The target is a DUF1330 domain-containing protein from Gammaproteobacteria.

Target sequence: MAAYLLIQATIEDMAAFKRYTAVVPQLVQKYGGQYVVMESNHVLLEGKHKPGSVVLSTWPDEAAAQKFWQSDEYSAAKQLRHGSGKFHVMLLHSLGA

Starting nanobody, numbered sequentially rather than by an antibody scheme: EVQLVESGGGLVQPGGSLTLSCAASGFTIDDYVMAWYRQAPGKKRELVAGIDDDGYTFYADSVKGRFTISRDNAKNSVYLQMNSLRAEDTAVYYCAATDLRQENPFFLKTYWGQGTLVTVSS

The two are predicted to dock like this:
């Protein structure tokens, strides 16, 4: 059953964030993920919530997404973005079985 | 023309050492994250070590304490010192350079070298 990682971010230090985005796509690919959305100029249609950046990746299942998220490689890469902004990350499940 | 040329690979016995070099041309590495990846037969390419434009280094757990990445912006080059080599370190090693000058953080350009073979065999 497919899973998704949704990241909503407000970036306060773009240089630090770029160091993270310089390496993370290779890790996403290694662990079986695919990016669906990478967007920093989305349109707010209703409400007050407007994160500056939205990233959506799809994964073959929750186990793959969790393996990526908990990996030592990703943990090291995640430190590159420490202090670069405010992040909300959600693991989501597809409607299918 | 942008190029990354790796060198220094070869055959070494377990416990030995090698220094890999990556020379960049067509651009200067000053504003790049430089990294080494490796790909063993039948496996996916994996991150080994990286160094950012400020000199911050990061390593895969499997190589921590044995491998050291460094950069020399004056020589436009990046190095990987590999010590205490093991059979599982056998792979083609690739240099990668990711351009930090791009405005959009999601579309950073990455350049890849052609690779240098390291074989650790008794």
């Amino acid at each position: 059953m497919a899973a998704y990682l949704l990241i909503q971010a407000t970036i306060e230090d773009m240089a630090a964030f770029k160091r993270y985005t310089a390496v993370v796509p290779q890790l996403v690919q290694k662990y079986g993920g695919q990016y669906v959305v990478m967007e920093s100029n989305h349109v707010l249609l209703e409400g007050k919530h407007k994160p500056g950046s939205v990233v959506l990746s799809t994964w073959p299942d929750e186990a793959a997404a969790q393996k990526f998220w908990q990996s030592d490689e990703y943990s090291a890469a995640k430190q590159l973005r420490h202090g670069s902004g405010k992040f909300h990350v959600m693991l989501l499940h597809s409607l299918g079985a | 023309e942008v190029q990354l040329v790796e060198s220094g690979g070869g055959l070494v016995q377990p416990g030995g050492s090698l220094t890999l070099s990556c020379a960049a041309s067509g651009f200067t590495i000053d504003d790049y994250v430089m990294a080494w990846y490796r790909q063993a037969p039948g496996k996916k390419r994996e991150l080994v070590a990286g160094i950012d434009d400020d000199g911050y280094t990061f390593y895969a757990d499997s190589v921590k304490g044995r491998f050291t990445i460094s950069r020399d912006n004056a020589k436009n080059s990046v190095y990987l010192q590999m010590n205490s080599l093991r059979a599982e370190d056998t792979a083609v090693y690739y240099c990668a350079a990711t351009d930090l000058r791009q405005e959009n953080p999601f579309f950073l350009k990455t350049y890849w070298g052609q690779g240098t073979l390291v074989t650790v065999s008794s």

All structures and binding outcomes here are computed predictions, not laboratory measurements.

## Variant 1

Q: What happens when the binder's CDR3 loop takes Pro105 to Arg and Phe106 to Leu?

A: Predicted affinity decreases sharply. In the starting design, which serves as the template, Pro105 touches target Met14 and Phe17, while Phe106 lies against Phe17 and the strand residues Met38, Glu39, Ser53 and Val55. The variant cannot be placed reliably on the target. This largely nonpolar patch may resist the added charge, the lost ring or both.

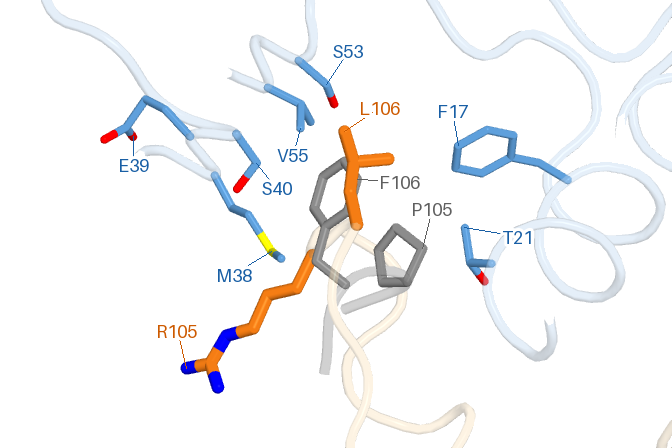
Binder Pro105 to Arg and Phe106 to Leu near target Phe17, Met38 and Val55, with old side chains gray, new ones orange and target residues blue. Dashes in these pictures mark polar contacts in a single prediction; some don't hold up in repeat predictions, and the text doesn't count them.

## Variant 2

Q: How does Asp53 to Ser, in CDR2, affect the design?

A: It is predicted to impair binding. Asp53 forms a salt bridge with target Arg19, and with serine the binding position becomes uncertain. A neutral hydroxyl is probably a poor substitute for that negative charge.

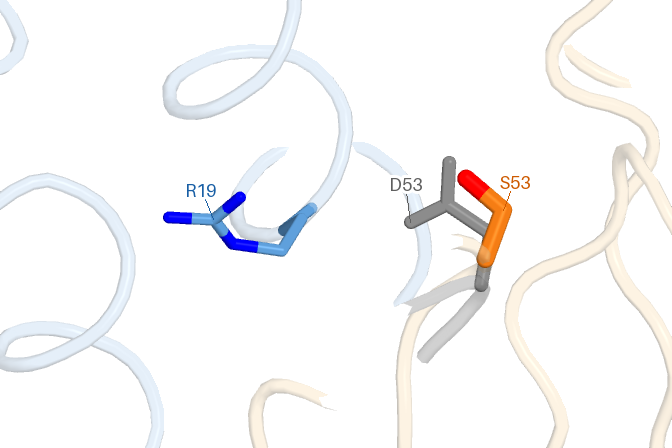
Binder Asp53 to Ser beside target Arg19.

## Variant 3

Q: What does Pro105 to Ile do on its own?

A: The modelled interaction gets much weaker. Besides its nonpolar contacts, Pro105 makes a backbone hydrogen bond to target Thr21. Isoleucine is also nonpolar, yet yields no dependable complex, suggesting that proline's compact shape or its restraint on the loop matters.

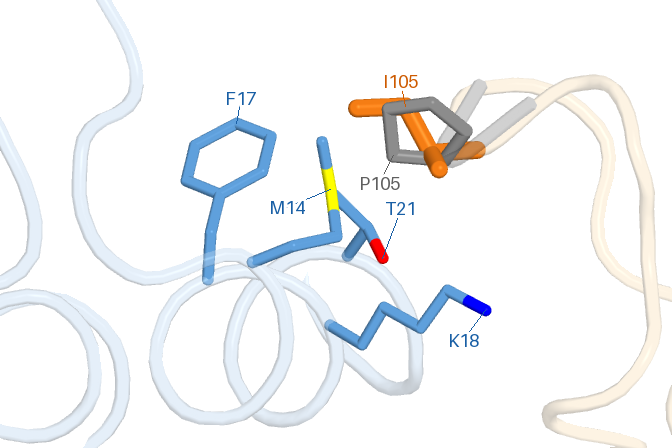
Binder Pro105 to Ile among target Met14, Phe17, Lys18 and Thr21.

## Variant 4

Q: What if Pro105 to Ile is paired with Gln102 to Gly, also in CDR3?

A: The pair is predicted to bind far worse than the template. Gln102 has a backbone hydrogen bond with target Lys18, but the variant's structure is too uncertain to show whether it survives. Since the isoleucine is already costly alone, glycine's effect is unclear.

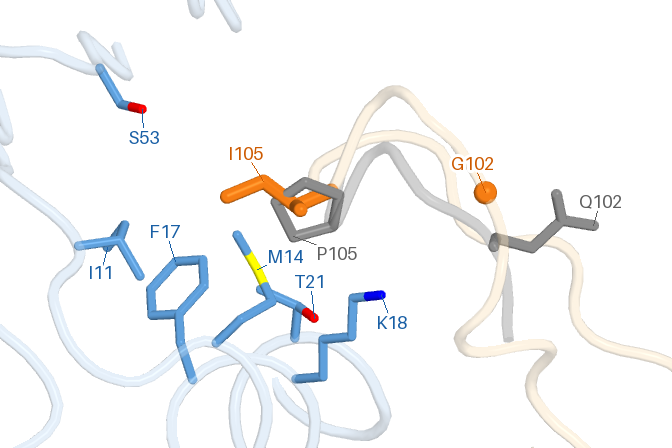
Binder Gln102 to Gly and Pro105 to Ile near target Met14, Phe17 and Lys18.

## Variant 5

Q: How does the design fare with Asp52 to Thr in CDR2?

A: Predicted affinity increases greatly, and this variant becomes the template. Asp52 both touches target Arg19 and forms a salt bridge with it; threonine keeps only the packing. Binder Asp53 and Asp54 already pair with that arginine, so another carboxylate may cost more in charge crowding and lost hydration than it returns.

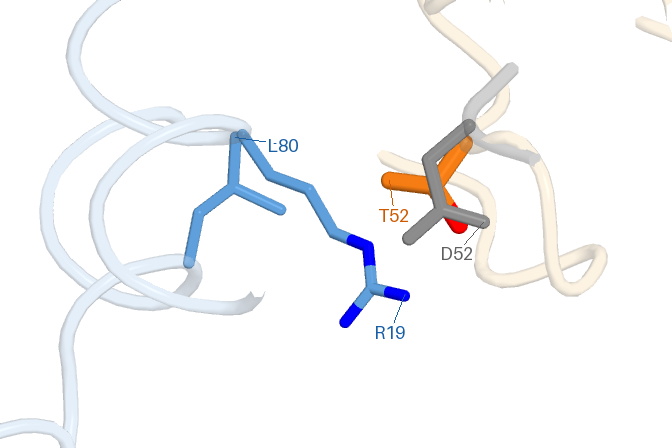
Binder Asp52 to Thr near target Arg19 and Leu80.

## Variant 6

Q: What follows from Val33 to Trp in CDR1 together with Asn104 to Asp in CDR3?

A: The variant is predicted to bind more tightly, and both mutations carry forward. Val33 touches target Arg19 and Ala22, whereas tryptophan covers Ala22 and Val23 on the same helix. Asn104 has no stable contact, and aspartate only grazes target Ser40.

Elsewhere, binder Leu47 meets target Gln26, binder Tyr56 gains a hydrogen bond to the backbone of target Ala76, and binder Phe58 exchanges target Leu80 for Leu27. A large ring plausibly suits the nonpolar helix face, though neither mutation is tested alone.

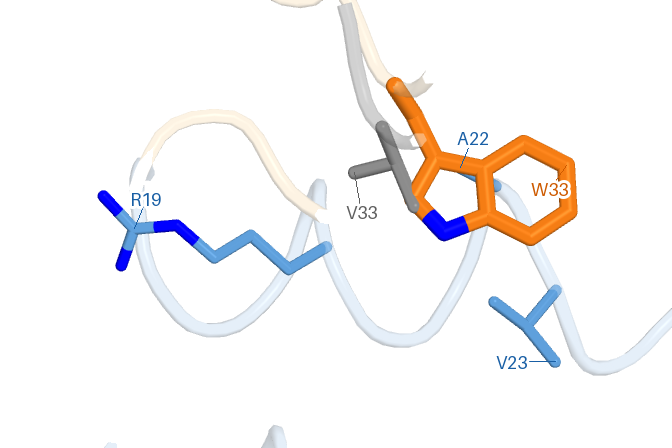
Binder Val33 to Trp against target Arg19, Ala22 and Val23.

## Variant 7

Q: What is the effect of Trp33 to His?

A: It is predicted to impair binding severely. Histidine still reaches target Ala22 and Val23, but the binder's recently gained contacts with target Gln26, Leu27 and Ala76 disappear. A salt bridge from binder Glu46 to target Lys30 does not compensate. The smaller, more polar ring probably matches this hydrophobic surface poorly.

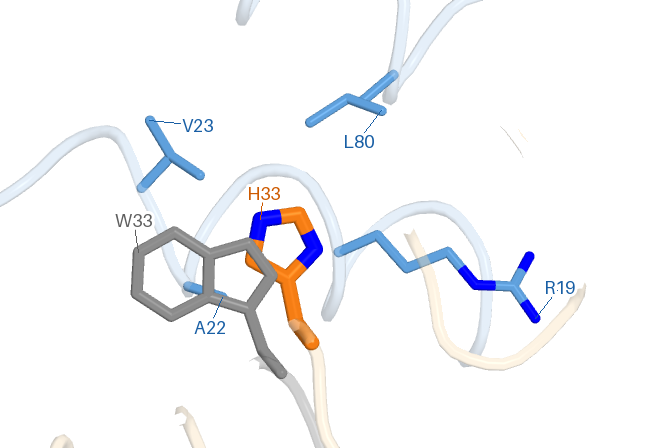
Binder Trp33 to His near target Ala22, Val23 and Leu80.

## Variant 8

Q: How does Leu100 to Glu, in CDR3, compare with the template?

A: It is predicted to bind much more weakly. Leu100 rests against target Lys18 and shares a backbone hydrogen bond with it. Glutamate could in principle pair with lysine, but no reliable arrangement emerges. Packing along the lysine's hydrocarbon stem may matter more than matching its charge.

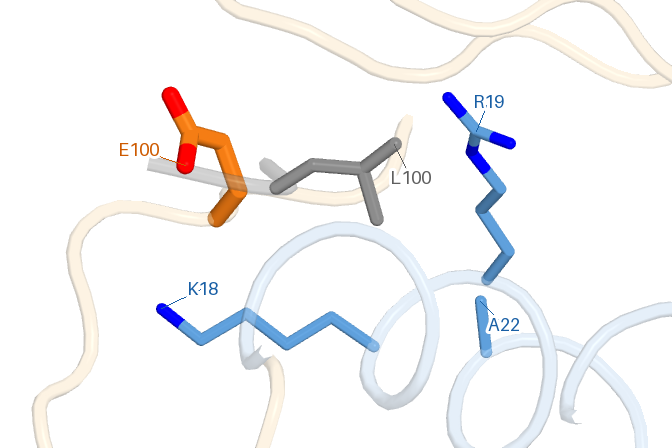
Binder Leu100 to Glu beside target Lys18, Arg19 and Ala22.

## Variant 9

Q: What does Pro105 to Ile do in the current template?

A: Predicted affinity again decreases steeply. Here isoleucine keeps proline's contacts with target Met14, Phe17 and Thr21 and adds Lys18. However, binder Phe106 loses touch with target Thr21, and binder Tyr56 loses its bond to target Ala76. The contacts hardly explain so large a drop; proline's control of loop shape is a possible reason.

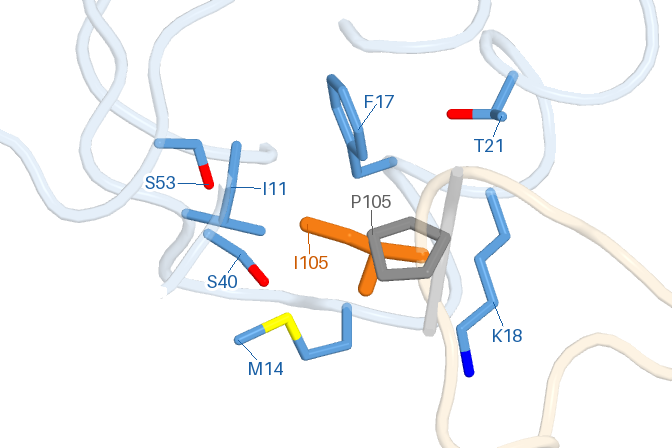
Binder Pro105 to Ile with target Met14, Phe17, Lys18 and Thr21.

## Variant 10

Q: What comes of Tyr56 to Leu in CDR2 plus Thr98 to Met in CDR3?

A: The modelled interaction gets far weaker, with no trustworthy placement. Tyr56 hydrogen-bonds to target Gln79 and the Ala76 backbone and leans on Leu80, while Thr98 just brushes target Ala22. Leucine's side chain cannot form those bonds, and methionine may crowd the helix, so either could be responsible.

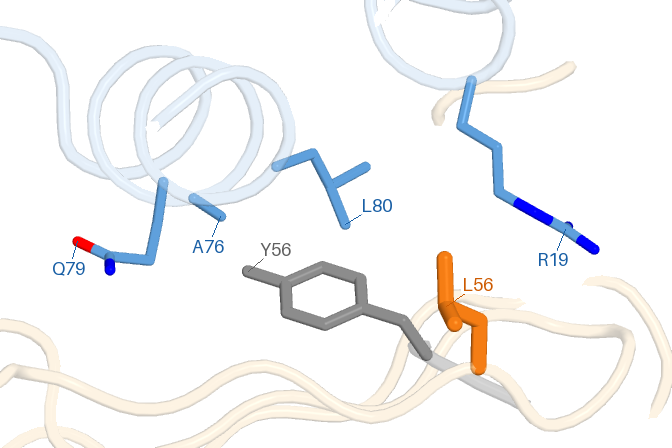
Binder Tyr56 to Leu near target Ala76, Gln79 and Leu80.

## Variant 11

Q: How does the design respond to Phe58 to Ile in CDR2?

A: It is predicted to bind much worse. Phe58 spans target Val23 and Leu27 on one helix and Glu73 on another. The variant's contacts cannot be read with confidence, but a shorter, branched side chain probably bridges these helices less well.

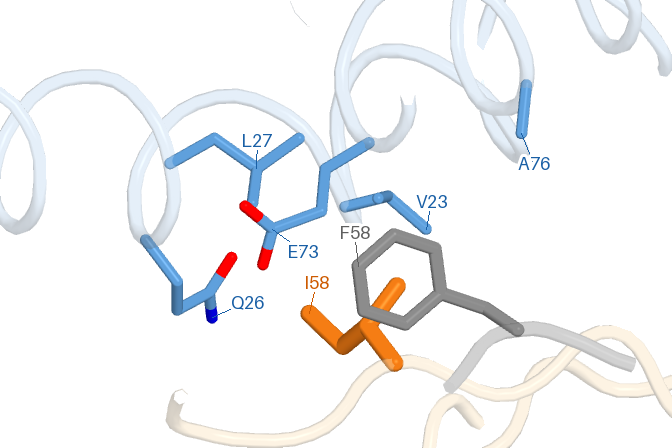
Binder Phe58 to Ile among target Val23, Leu27, Glu73 and Ala76.

## Variant 12

Q: What happens with Thr52 to Ile and Leu100 to Ile?

A: Together they are predicted to impair binding greatly, leaving the complex poorly defined. In the template, Thr52 touches target Arg19 and Leu100 touches target Lys18. Losing the hydroxyl at 52 or moving the branch point at 100 could spoil the fit, but the effects cannot be separated.

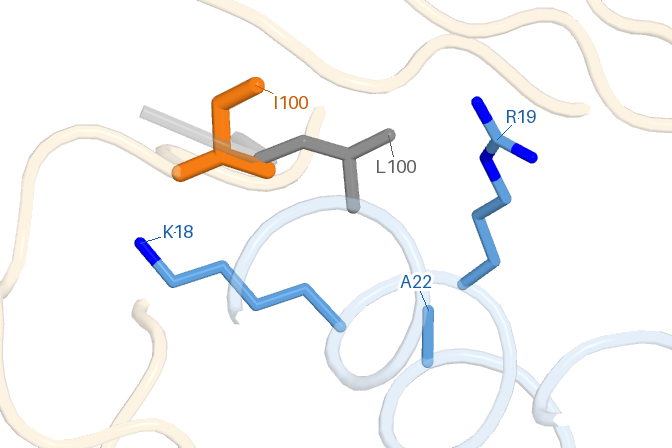
Binder Leu100 to Ile beside target Lys18, Arg19 and Ala22.

## Variant 13

Q: What is the result of Gln102 to Glu and Leu108 to Glu in CDR3?

A: There is a large decrease in predicted affinity, and no clear binding position. Gln102 contacts target Lys18 through a backbone hydrogen bond, while Leu108 covers Lys18 and Ala22. Burying a charge in place of leucine is a plausible cost, although either mutation may contribute.

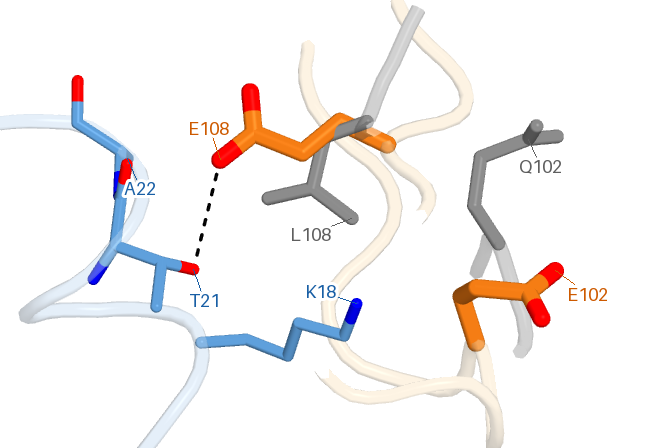
Binder Gln102 to Glu and Leu108 to Glu near target Lys18, Thr21 and Ala22.

## Variant 14

Q: How do Trp33 to Phe and Phe58 to Ile perform together?

A: The variant is predicted to bind more weakly. Phe33 retains tryptophan's contacts with target Ala22 and Val23 and adds Leu80. Ile58 gives up target Val23, Leu27 and Glu73 for Ala76 and Leu80, so it no longer links the helices. Given variant 11, the isoleucine is the likelier cause.

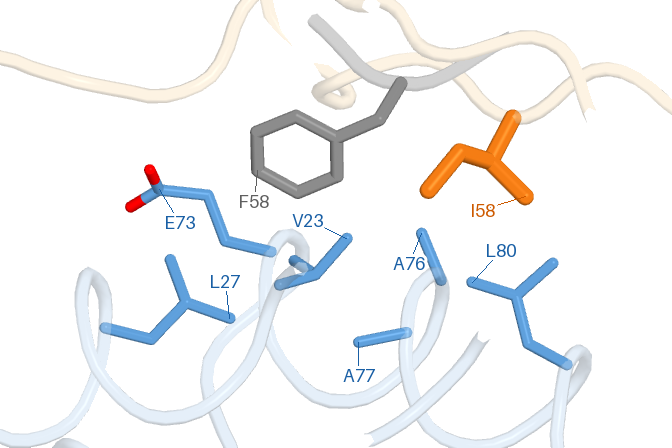
Binder Phe58 to Ile near target Val23, Leu27, Ala76 and Leu80.

## Variant 15

Q: What does Asp54 to Glu, in CDR2, do to the interaction?

A: The modelled interaction becomes much weaker. Both acids touch target Arg19 and form a salt bridge with it, and the only loss is the bond from binder Tyr56 to the backbone of target Ala76. The longer side chain may nudge CDR2, but the contacts do not account for the size of the effect.

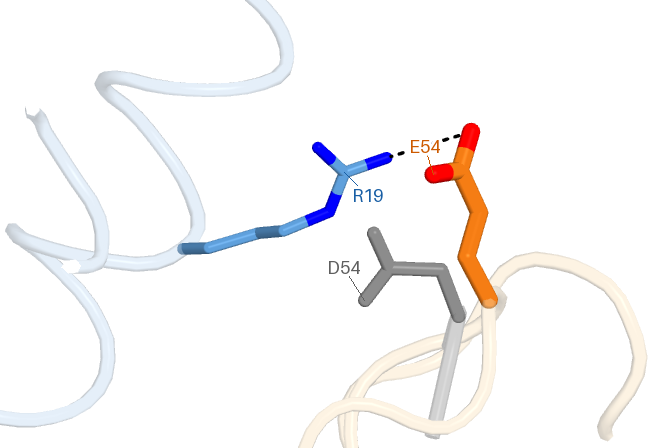
Binder Asp54 to Glu beside target Arg19.

## Variant 16

Q: What if CDR3 takes Phe106 to Ile and Leu108 to Gln?

A: This combination is predicted to bind far worse and has no dependable placement. In the template, Phe106 nestles between target Phe17 and Thr21 and the strands bearing Met38 and Val55, while Leu108 covers target Lys18 and Ala22. Either the lost ring or the added polarity could undermine this packing.

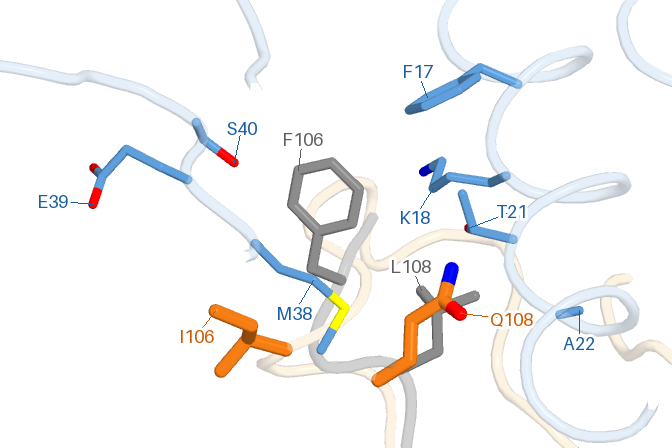
Binder Phe106 to Ile and Leu108 to Gln, overlaid on the template's pose, near target Phe17, Lys18, Ala22 and Met38.

## Variant 17

Q: How do Trp33 to Phe and Tyr56 to Arg perform together?

A: They are predicted to improve binding, and both enter the template. Phe33 preserves the contacts with target Ala22 and Val23, and binder Phe58 gains target Ala76. Arg56 drops tyrosine's contacts with target Ala76, Gln79 and Leu80 and sits near the similarly charged target Arg19. That looks unfavorable, so the contacts do not readily explain the gain, and neither mutation can be credited alone.

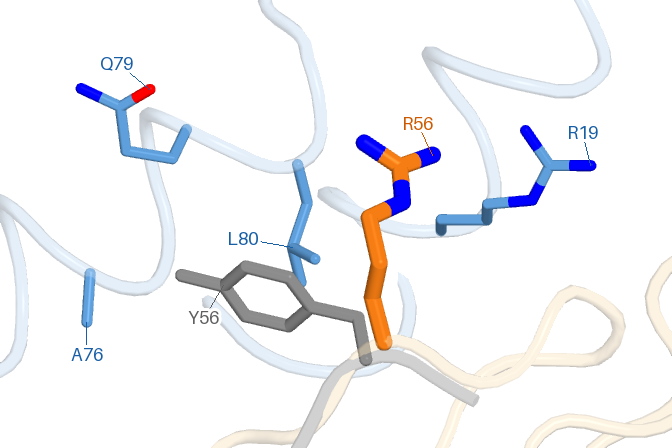
Binder Tyr56 to Arg near target Arg19, Ala76, Gln79 and Leu80.

## Variant 18

Q: What follows from Asp53 to Asn with Phe58 to Ile?

A: Predicted affinity decreases. Asparagine reduces the salt bridge with target Arg19 to a glancing contact. Ile58 keeps target Val23 and Ala76 and adds Ala77, but loses Leu27 and Glu73. Both changes echo earlier losses at these positions, though their shares are unknown.

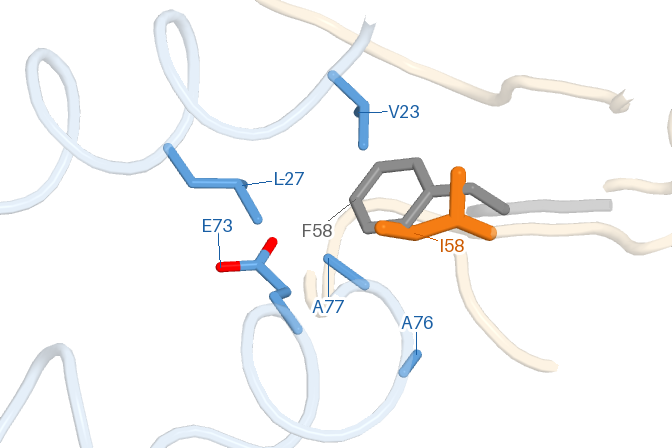
Binder Phe58 to Ile among target Val23, Leu27, Glu73, Ala76 and Ala77.

## Variant 19

Q: What is the effect of Phe106 to Pro?

A: The variant is predicted to bind worse. Phenylalanine reaches target Phe17, Thr21, Met38, Glu39, Ser40, Ser53 and Val55, whereas proline touches only Met38. Nearby contacts appear, including binder Phe107 with target Met38 and binder Arg101 with target Lys18, but they apparently cannot make up for the missing aromatic ring.

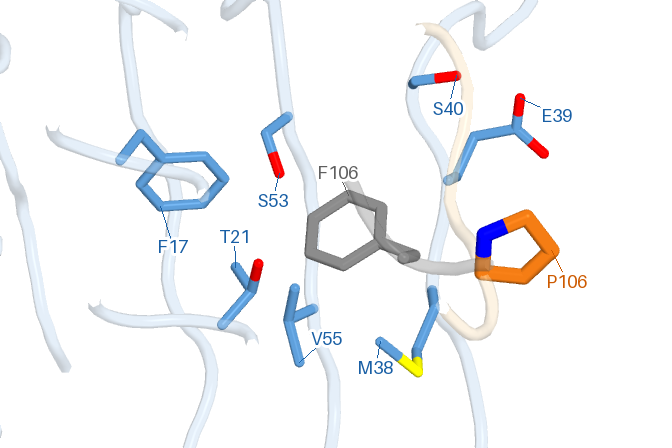
Binder Phe106 to Pro near target Phe17, Thr21, Met38 and Val55.

## The best design

Variant 17 ranks highest and is predicted to bind far better than the starting design. It differs from the start by Val33 to Phe, Asp52 to Thr, Tyr56 to Arg and Asn104 to Asp, and its interface is modelled with confidence.

Final sequence: EVQLVESGGGLVQPGGSLTLSCAASGFTIDDYFMAWYRQAPGKKRELVAGITDDGRTFYADSVKGRFTISRDNAKNSVYLQMNSLRAEDTAVYYCAATDLRQEDPFFLKTYWGQGTLVTVSS

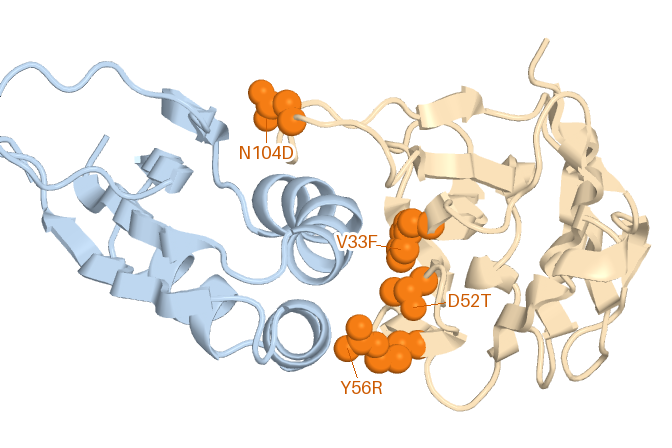
The whole final complex, with the target pale blue, the binder pale orange and side chains that differ from the start as orange spheres.

## What this target wants

In the binder's CDR3, the predictions favor proline at 105 against target Met14 and Phe17, and phenylalanine at 106 between the target's helix and strands. They also favor leucines at 100 and 108 beside target Lys18, although 108 is only varied alongside other positions.

Around target Arg19, the preferred binder residues are short acids at 53 and 54 and a small, neutral threonine at 52. The helical surface around target Ala22, Val23 and Leu27 favors hydrophobic rings on the binder: phenylalanine or tryptophan at 33, and phenylalanine at 58. Binder Arg56 and Asp104 belong to the best design, but their individual value is unresolved.

The predictions argue against putting charged or polar residues at the nonpolar contact positions, removing the rings at 58, 105 or 106, neutralizing Asp53 or lengthening Asp54. They favor a close fit in shape over simply adding acids near the target's positive charges.